Fitting an antibody to a SnoaL-like domain

A phenylalanine sits on a helix of our target, a SnoaL-like domain-containing protein from Pseudomonadota, with the heavy chain of an antibody Fv gathered around its ring. All structures and binding effects here are model predictions, and experiments might show something different.

The target sequence is: MDTDKLIELTRNYVTLSNDHNLPFIQPLFADDATYHSAYFGEYKGSAVIHAMMTSFFTRFPDVHWEVAEYRGIEDNGVEFAFVITGLDASSGERVIRQGIERIYFTPDDLIKHIEVLKPHN

The starting antibody is: VH: QVQLVQSGAEVKKPGASVKVSCKASGYTFTYIVIHWVRQAPGQGLEWIGYIFGIKGDAYYNQKFKNRVTMTRDTSTSTAYMELSRLRSEDTAVYYCARGPFIITTSRRGMDIWGQGTTLTVSS VL: DIQMTQSPSSLSASVGDRVTITCKASQSLSQGGKNKLNWYQQKPGKAPKLLIYAASSLQSGVPSRFSGSGSGTDFTLTISPVQAEDFATYYCQQSIGYSYTFGAGTKLELK

Here is the predicted structure of the unmutated complex.
């Protein structure tokens, strides 16, 4: 496992997410990838995850993730803390939310699983 | 050195098909997107579509959707564009171009271009 | 289905001039705080060359006399001062979504 490579892949994913570049985000996922968010629930399969992200960027049209650093974790994973900010178009309110994200990769450099956690106390 | 090298010129009759190749070297093929762009004589640039190296997903200009197929072979770092049911209006130079995808997210343009492949469609 | 309108279709200039070329999109190219608009230069018989990405970011190796500006639907490429090697055709290109579009091009000719 090359931790520096996995961190670079993760940084790329966050950058594409901040660009709201849905067509370039979708091929990063394994076809059977899973996504679990403590805020939004569970999504299975790259097509389902893509649909969820499409809805998310529609609801939060200027959403931005701020990430200070990334670190490698076990099982070909990378973890980072984030602060998300954006306008919630459904309510008209600006939101700020913190979290921890873990991204796990296949041997072929595809995203296998994303775990979004609420921050520690 | 990073480069894209395309297959040679083609002369075809109406109704035939053509398959143009684009071999990439000097970088990780699975980390890029390959665009195909054509230019008819005296005309502007026309985007045909793109294919991702990593999973082979392809997206096409609606104008060509039923006549174009893009594929790739990761073992040879080669992308392919096949255009079927050729017409005289398909006479053009066909370019492949690299877009950064995984490693260089701030570079969203087509930053490296192949030399072009001239296709002539005539009776 | 985003239309890209470039103007003018051609213009003449002398070496040392300041020229501007405009590009208008049929809908906003702003997404995630970024303008998904690129500029290319093409000389006869050659492949296009990327000049500007993200509306205003200069590609590596491109001289600083080229600059891009604008946002949303309206974009401008500026060349100041024009050099002899700058006589070429210039294309804008949108990269928002799944389908890309080039403008029709602007030919810059020596006066």
């Amino acid at each position: 496992m090359d931790t520096d490579k996995l961190i670079e892949l993760t940084r790329n994913y966050v950058t594409l997410s901040n660009d709201h570049n849905l067509p370039f985000i979708q091929p990063l996922f394994a076809d059977d990838a899973t996504y679990h968010s403590a805020y939004f629930g569970e999504y299975k399969g790259s097509a389902v995850i893509h649909a969820m992200m499409t809805s998310f960027f529609t609801r939060f049209p200027d959403v931005h993730w701020e990430v200070a650093e990334y670190r490698g974790i076990e099982d070909n994973g990378v973890e980072f803390a984030f602060v998300i900010t954006g306008l919630d178009a459904s309510s008209g309110e600006r939101v700020i939310r913190q979290g921890i994200e873990r991204i796990y990769f296949t041997p072929d450099d595809l995203i296998k699983h994303i775990e979004v956690l609420k921050p520690h106390n | 050195q990073v480069q894209l090298v395309q297959s040679g010129a083609e002369v075809k009759k109406p109704g035939a098909s053509v398959k143009v190749s684009c071999k990439a070297s000097g970088y990780t093929f699975t980390y890029i997107v390959i665009h195909w762009v054509r230019q008819a004589p005296g005309q502007g640039l026309e985007w045909i579509g793109y294919i991702f190296g990593i999973k082979g997903d392809a997206y096409y200009n609606q104008k060509f959707k039923n006549r174009v197929t893009m594929t790739r072979d990761t073992s040879t770092s080669t992308a392919y564009m096949e255009l079927s049911r050729l017409r005289s209006e398909d006479t053009a130079v066909y370019y492949c171009a690299r877009g950064p995808f995984i490693i260089t997210t701030s570079r969203r343009g087509m930053d490296i271009w192949g030399q072009g492949t001239t296709l002539t469609v005539s009776s | 289905d985003i239309q890209m309108t470039q103007s003018p279709s051609s213009l003449s200039a002398s070496v040392g001039d300041r020229v501007t070329i405009t590009c208008k999109a049929s809908q906003s190219l702003s997404q995630g705080g970024k303008n998904k608009l690129n500029w290319y230069q093409q000389k006869p018989g050659k492949a296009p060359k990327l000049l500007i990405y993200a509306a205003s970011s200069l590609q590596s190796g491109v001289p600083s006399r080229f600059s891009g500006s604008g946002s949303g639907t309206d974009f401008t490429l500026t060349i100041s001062p024009v050099q002899a090697e700058d006589f070429a055709t210039y294309y804008c290109q949108q990269s928002i979504g799944y389908s890309y579009t080039f403008g029709a091009g602007t030919k810059l000719e020596l006066k």

Numbering runs sequentially along each chain, without an antibody numbering scheme. Antibody residues are marked heavy or light, and all other numbered residues belong to the target. Each mutant is made from, and compared with, the best design so far, called the incumbent.

Problem: Heavy Phe52 rests against target Phe24 and Pro27, heavy Ile102 meets Leu9, Asn12 and Leu28, and light Gly97 grazes Pro23. Is heavy p.Phe52Met/heavy p.Ile102Tyr/light p.Gly97Gln predicted to bind worse than the incumbent?

Solution: Yes, it is predicted to bind worse. Methionine keeps only Pro27, tyrosine lies against Glu8 instead, and glutamine finds no steady partner. Lost hydrophobic contact is a likely cause, though no single mutation can be blamed.

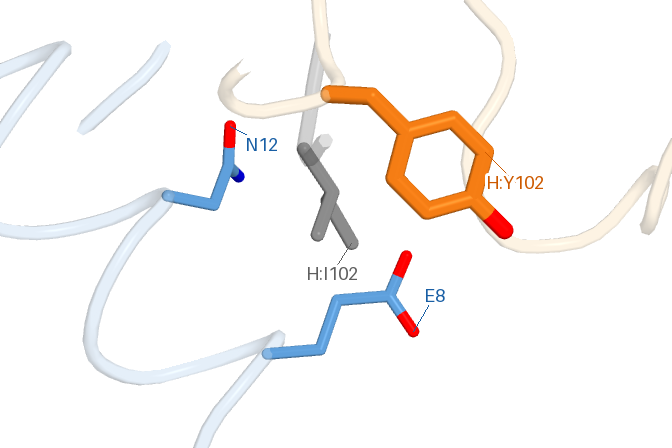
Heavy p.Ile102Tyr beside target Glu8 and Asn12, with the old binder overlaid on the new pose, the old side chain gray, the new one orange and target residues blue. Dashes in these pictures mark polar contacts in a single prediction; the text counts only contacts that most of the models share.

Problem: Heavy Tyr31 hydrogen-bonds to Asp109, light Gly32 skims Asn18, His20 and Pro61, and light Lys36 bonds to the Asp19 backbone. How does heavy p.Tyr31Asn/light p.Gly32Ser/light p.Lys36Tyr affect predicted affinity?

Solution: There is no discernible effect, so the incumbent stays. Asparagine lets go of Asp109, serine hydrogen-bonds to His20, and tyrosine preserves the backbone bond. Gains and losses may cancel.

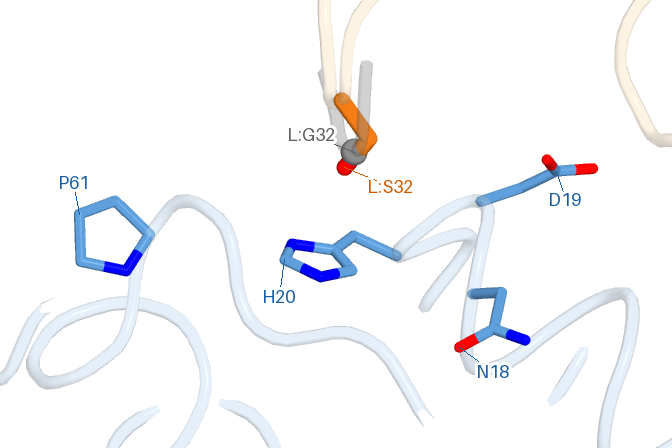
Light p.Gly32Ser with target Asn18, Asp19, His20 and Pro61.

Problem: Heavy Ile102 nestles among Leu9, Asn12 and Leu28, its backbone bonded to Asn12. If we make heavy p.Ile102Leu, do we lose affinity?

Solution: No, predicted affinity is kept, and the incumbent stands. Leucine still touches Leu9 and Asn12 but gives up Leu28 and the hydrogen bond. A similar aliphatic side chain apparently suffices.

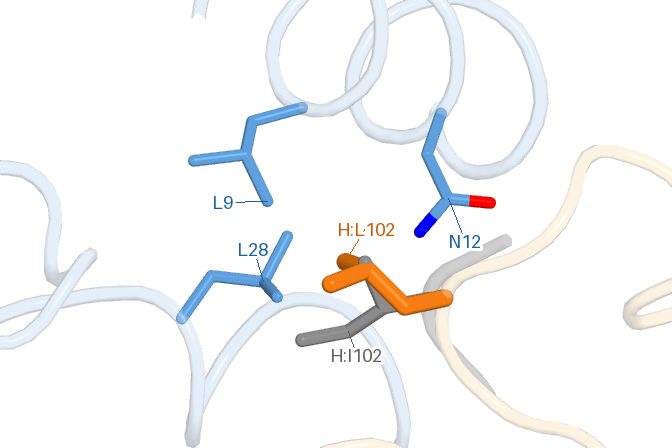
Heavy p.Ile102Leu with target Leu9, Asn12 and Leu28.

Problem: Light Gly32 only just reaches Asn18, His20 and Pro61. Does light p.Gly32Asp leave binding unchanged?

Solution: No, modelled binding goes down. Aspartate brushes Asn18, Asp62, Val63 and His64, while heavy Ile102 loses Leu28. Placing a negative charge near Asp62 may cost more than a new salt bridge from light Lys36 to Asp19 repays.

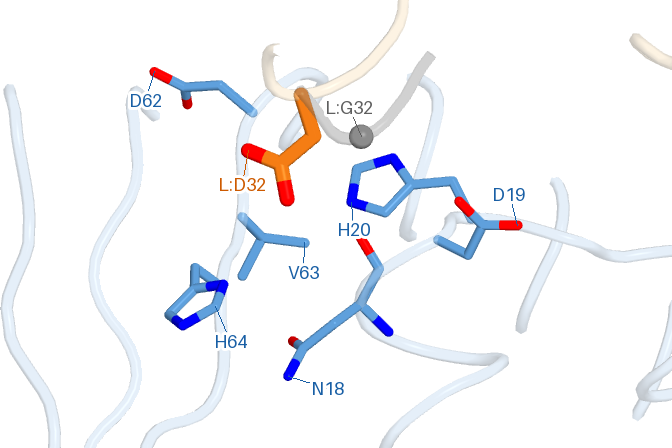
Light p.Gly32Asp with target Asn18, Asp19, Asp62 and His64.

Problem: Heavy Phe101 contacts Phe24 and Leu28 and bonds through its backbone to Asn12, which heavy Ile103 grazes. Is the antibody a worse binder after heavy p.Phe101Leu/heavy p.Ile103Trp?

Solution: Yes, predicted binding is worse. Leucine has no lasting contact, while tryptophan takes up Leu9, Leu28 and Asn12, backbone bond included. The bulky ring may shift this loop, CDR-H3, into a poorer arrangement.

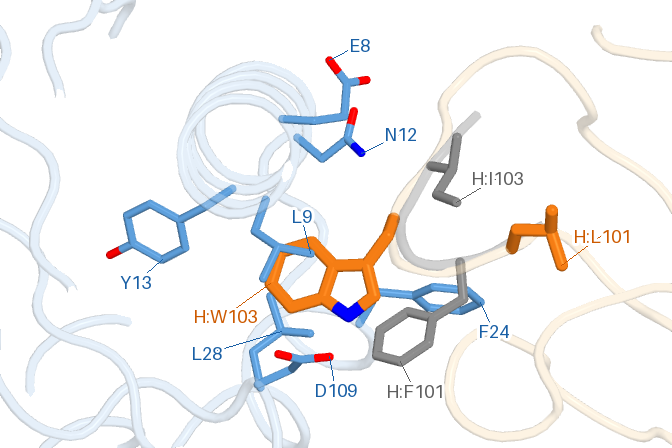
Heavy p.Phe101Leu/heavy p.Ile103Trp with target Leu9, Asn12, Phe24 and Leu28.

Problem: Heavy Phe52 spans Phe24 and Pro27. What does heavy p.Phe52Pro do to affinity?

Solution: Computed affinity decreases. Proline reaches only Pro27, and the bond from heavy Tyr31 to Asp109 disappears. The aromatic contact with Phe24 probably matters, although proline could also distort the loop.

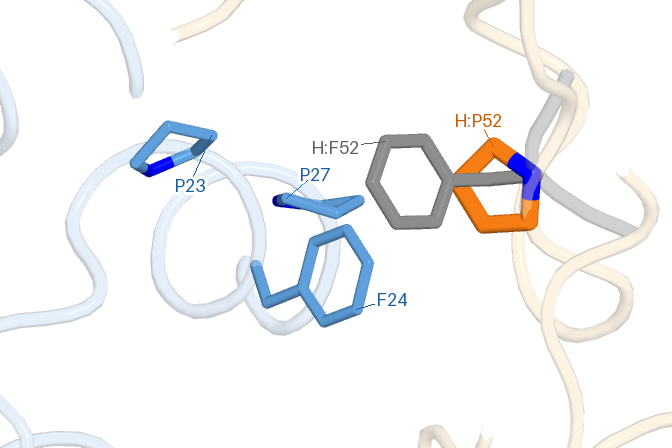
Heavy p.Phe52Pro with target Pro23, Phe24 and Pro27.

Problem: Heavy Gly99 has no stable contact with the target. Does heavy p.Gly99Glu cost us affinity?

Solution: No, we gain predicted affinity, and this mutant becomes the incumbent. Glutamate lies against Phe24 and heavy Thr104 meets Glu8, though heavy Ile102 loses its Asn12 bond. With no new salt bridge, the benefit plausibly comes from filling space beside the ring.

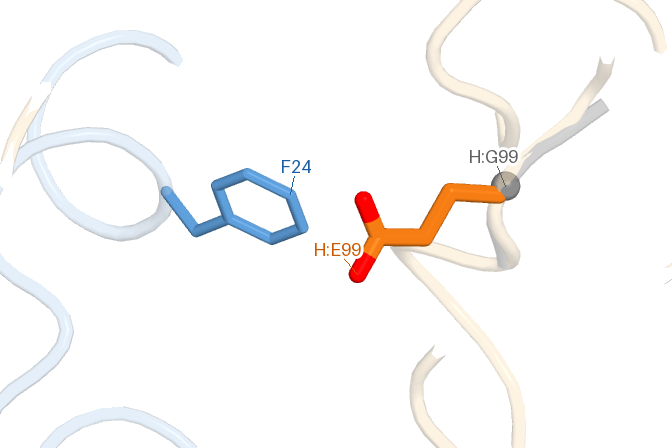
Heavy p.Gly99Glu with target Phe24.

Problem: Heavy Tyr31 bonds to Asp109, light Lys34 forms a salt bridge with Asp19, and light Tyr98 touches Pro23 and bonds to His50. Is binding unchanged by heavy p.Tyr31Asp/light p.Lys34Tyr/light p.Tyr98Trp?

Solution: No, predicted binding goes down. Aspartate merely skims Lys5, tyrosine leans on Asp19, and tryptophan covers Pro23 and His50. Simple contact seems a poor substitute for the lost polar interactions, though their individual worth is unresolved.

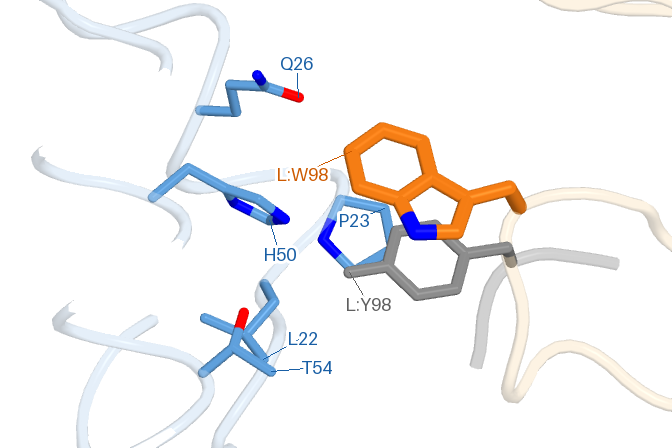
Light p.Tyr98Trp with target Pro23, Gln26 and His50.

Problem: Light Gln31 rests on His20, and light Ile96 has no steady target partner. Does light p.Gln31Leu/light p.Ile96Asn bind worse than the incumbent?

Solution: No, it is predicted to bind about the same and is not carried forward. Leucine keeps the His20 contact and asparagine only grazes Pro23, so neither appears to add much.

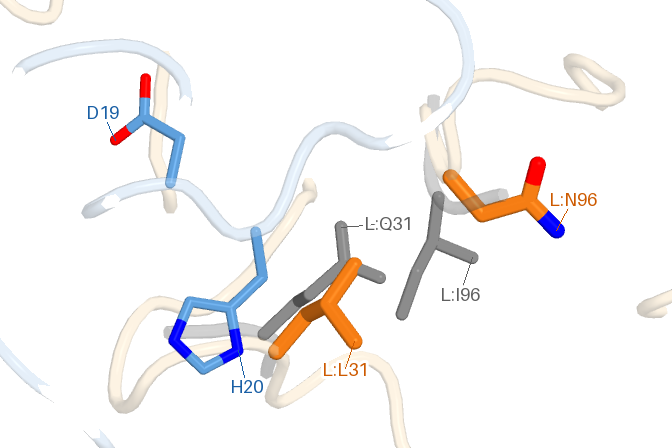
Light p.Gln31Leu/light p.Ile96Asn with target Asp19 and His20.

Problem: Starting again with light Gln31 against His20, what is the effect of light p.Gln31Ile?

Solution: Predicted affinity shows no discernible change, and the incumbent remains. Isoleucine also sits against His20, suggesting that this contact accepts polar and aliphatic side chains alike.

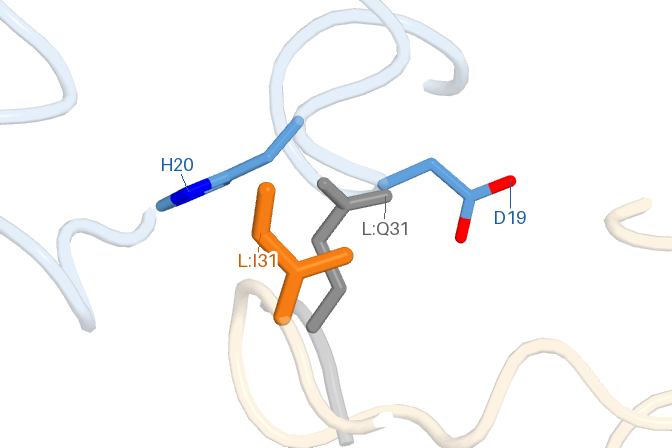
Light p.Gln31Ile with target Asp19 and His20.

Problem: Heavy Glu99 contacts Phe24, heavy Thr104 contacts Glu8, and light Gly32 brushes Asn18 and His20. If we make heavy p.Glu99His/heavy p.Thr104Asp/light p.Gly32Arg, do we lose affinity?

Solution: Yes, modelled affinity falls. Histidine retains Phe24, but aspartate leaves Glu8, perhaps through charge repulsion. Arginine bonds to the Asn18 and Val63 backbones, while light Lys36 and light Tyr98 lose hydrogen bonds. Any of the mutations could be responsible.

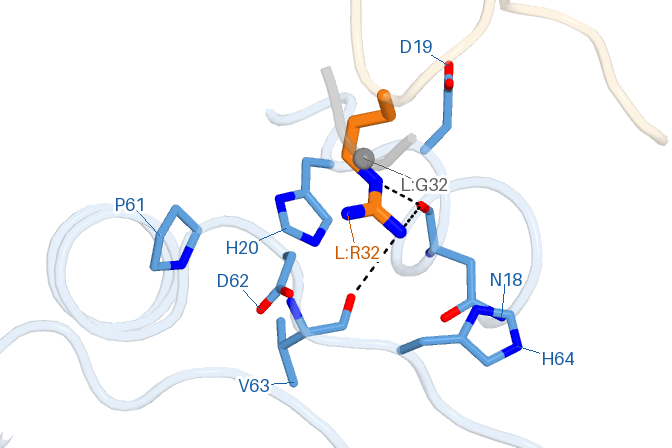
Light p.Gly32Arg with target Asn18, Asp19, His20 and Val63.

Problem: Heavy Ile103 scarcely reaches Asn12, and light Ile96 makes no lasting target contact. Does heavy p.Ile103Ser/light p.Ile96Asn leave binding unchanged?

Solution: No, predicted binding goes up, and both mutations enter the incumbent. Heavy Ser103 makes a backbone hydrogen bond to Asn12, while asparagine remains unengaged. A small side chain may let the loop settle against the helix, but serine is not tested alone.

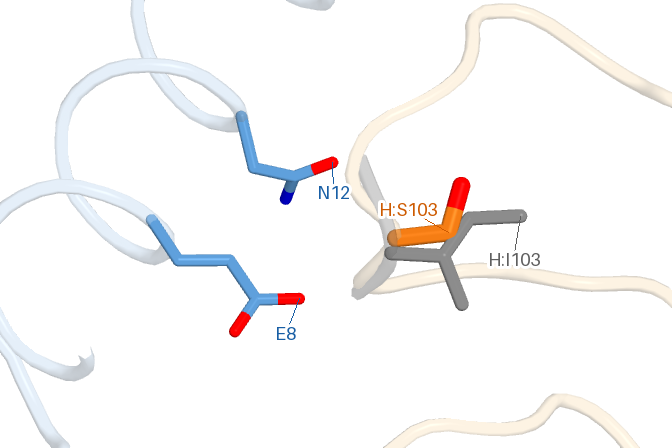
Heavy p.Ile103Ser with target Glu8 and Asn12.

Problem: Heavy Asp57 grazes Pro27, heavy Phe101 covers Phe24, Pro27 and Leu28 and bonds to Asn12, and light Gln31 now only skims Asp19 and His20. Is heavy p.Asp57Ile/heavy p.Phe101Leu/light p.Gln31Leu a worse binder than the incumbent?

Solution: No, it is predicted to bind better and takes over. Heavy Ile57 presses on Pro27, heavy Leu101 preserves its predecessor's contacts, and light Leu31 meets His20. Light Lys36 also gains a salt bridge with Asp19. Extra nonpolar contact may explain the gain, but the credit belongs to the set.

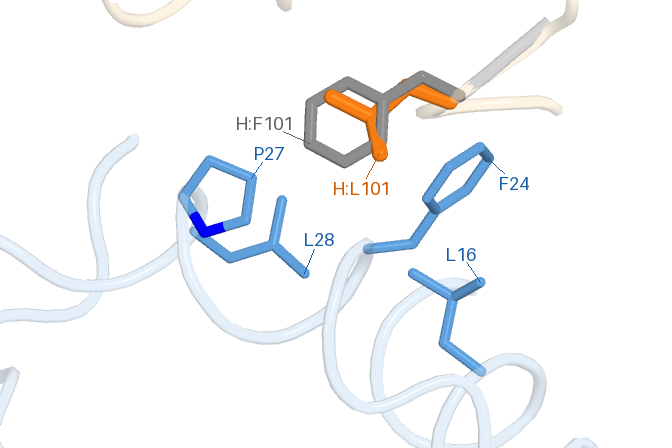
Heavy p.Phe101Leu with target Leu16, Phe24, Pro27 and Leu28.

Problem: Light Lys36 holds Asp19 by both a salt bridge and a bond to its backbone. How does light p.Lys36Ala affect affinity?

Solution: No discernible effect is predicted, and the incumbent keeps its lysine. Alanine loses both interactions, so the contacts do not explain the result. Perhaps the bridge from light Lys34 is enough.

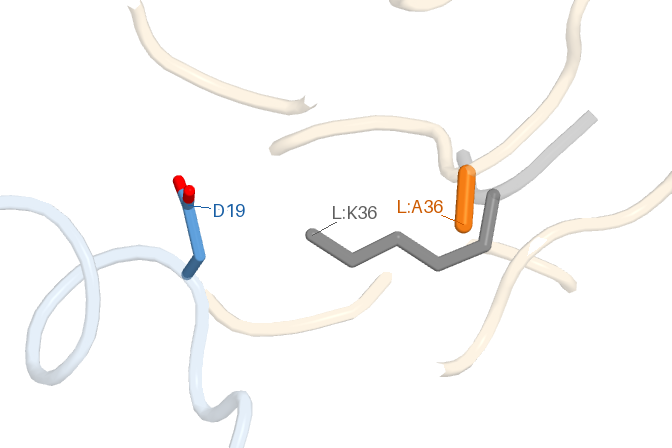
Light p.Lys36Ala with target Asp19.

Problem: Heavy Phe52 and heavy Leu101 share Phe24 and Pro27, the leucine also engages Leu28 and Asn12, and light Lys36 holds Asp19. Do we lose affinity with heavy p.Phe52Leu/heavy p.Leu101Phe/light p.Lys36Tyr?

Solution: Yes, predicted affinity falls sharply. Heavy Leu52 misses Phe24, heavy Phe101 lacks the backbone bond to Asn12, and light Tyr36 hydrogen-bonds to Asp19 without a salt bridge. Heavy Tyr59 also releases Gln26. Earlier mutants make the loss of heavy Phe52 the leading suspect, though it is not isolated here.

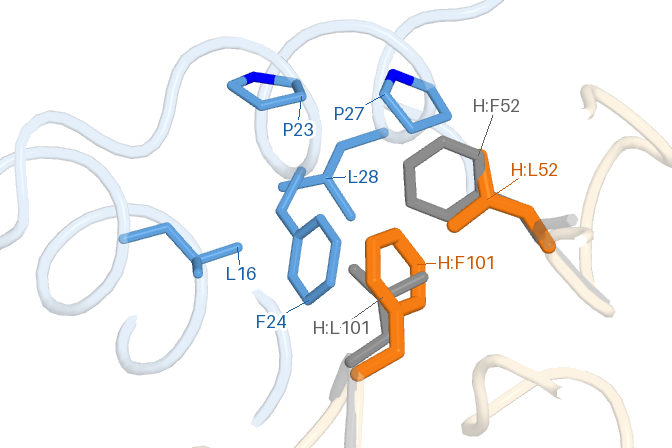
Heavy p.Phe52Leu/heavy p.Leu101Phe with target Pro23, Phe24, Pro27 and Leu28.

The best design carries heavy p.Asp57Ile/p.Gly99Glu/p.Phe101Leu/p.Ile103Ser and light p.Gln31Leu/p.Ile96Asn. It is predicted to bind far better than the starting antibody, with a confidently modelled interface.

Its sequence is: VH: QVQLVQSGAEVKKPGASVKVSCKASGYTFTYIVIHWVRQAPGQGLEWIGYIFGIKGIAYYNQKFKNRVTMTRDTSTSTAYMELSRLRSEDTAVYYCAREPLISTTSRRGMDIWGQGTTLTVSS VL: DIQMTQSPSSLSASVGDRVTITCKASQSLSLGGKNKLNWYQQKPGKAPKLLIYAASSLQSGVPSRFSGSGSGTDFTLTISPVQAEDFATYYCQQSNGYSYTFGAGTKLELK

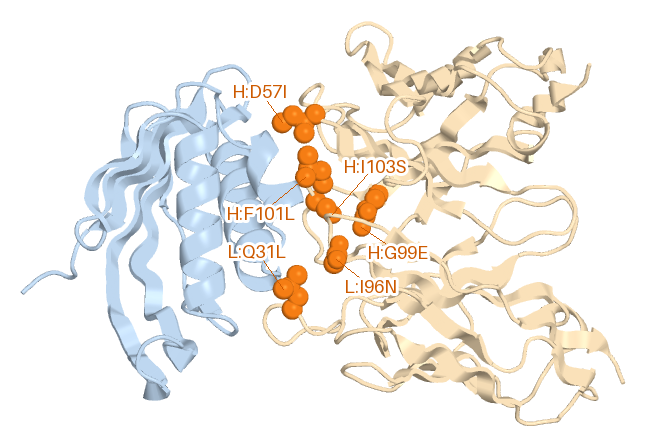
The whole final complex, with the target pale blue, the antibody pale orange and side chains that differ from the start as orange spheres.

The predictions favor close, largely nonpolar cover over target Phe24, Pro27 and Leu28. That means an aromatic ring at heavy 52, a hydrophobic residue at heavy 101, an aliphatic one at heavy 102 and perhaps heavy 57, and glutamate rather than glycine at heavy 99. Around this core, they favor backbone hydrogen bonds to Asn12, apparently helped by a small residue at heavy 103. The best design also keeps heavy Lys55 paired with target Asp31 and light Lys34 with target Asp19, though neither is tested alone. Light 31 and light 36 are more forgiving.

The predictions argue against replacing heavy Phe52 or putting aspartate at light 32. More tentatively, since the evidence comes from combined mutations, they also disfavor large rings at heavy 102 or heavy 103 and an acidic side chain facing target Glu8.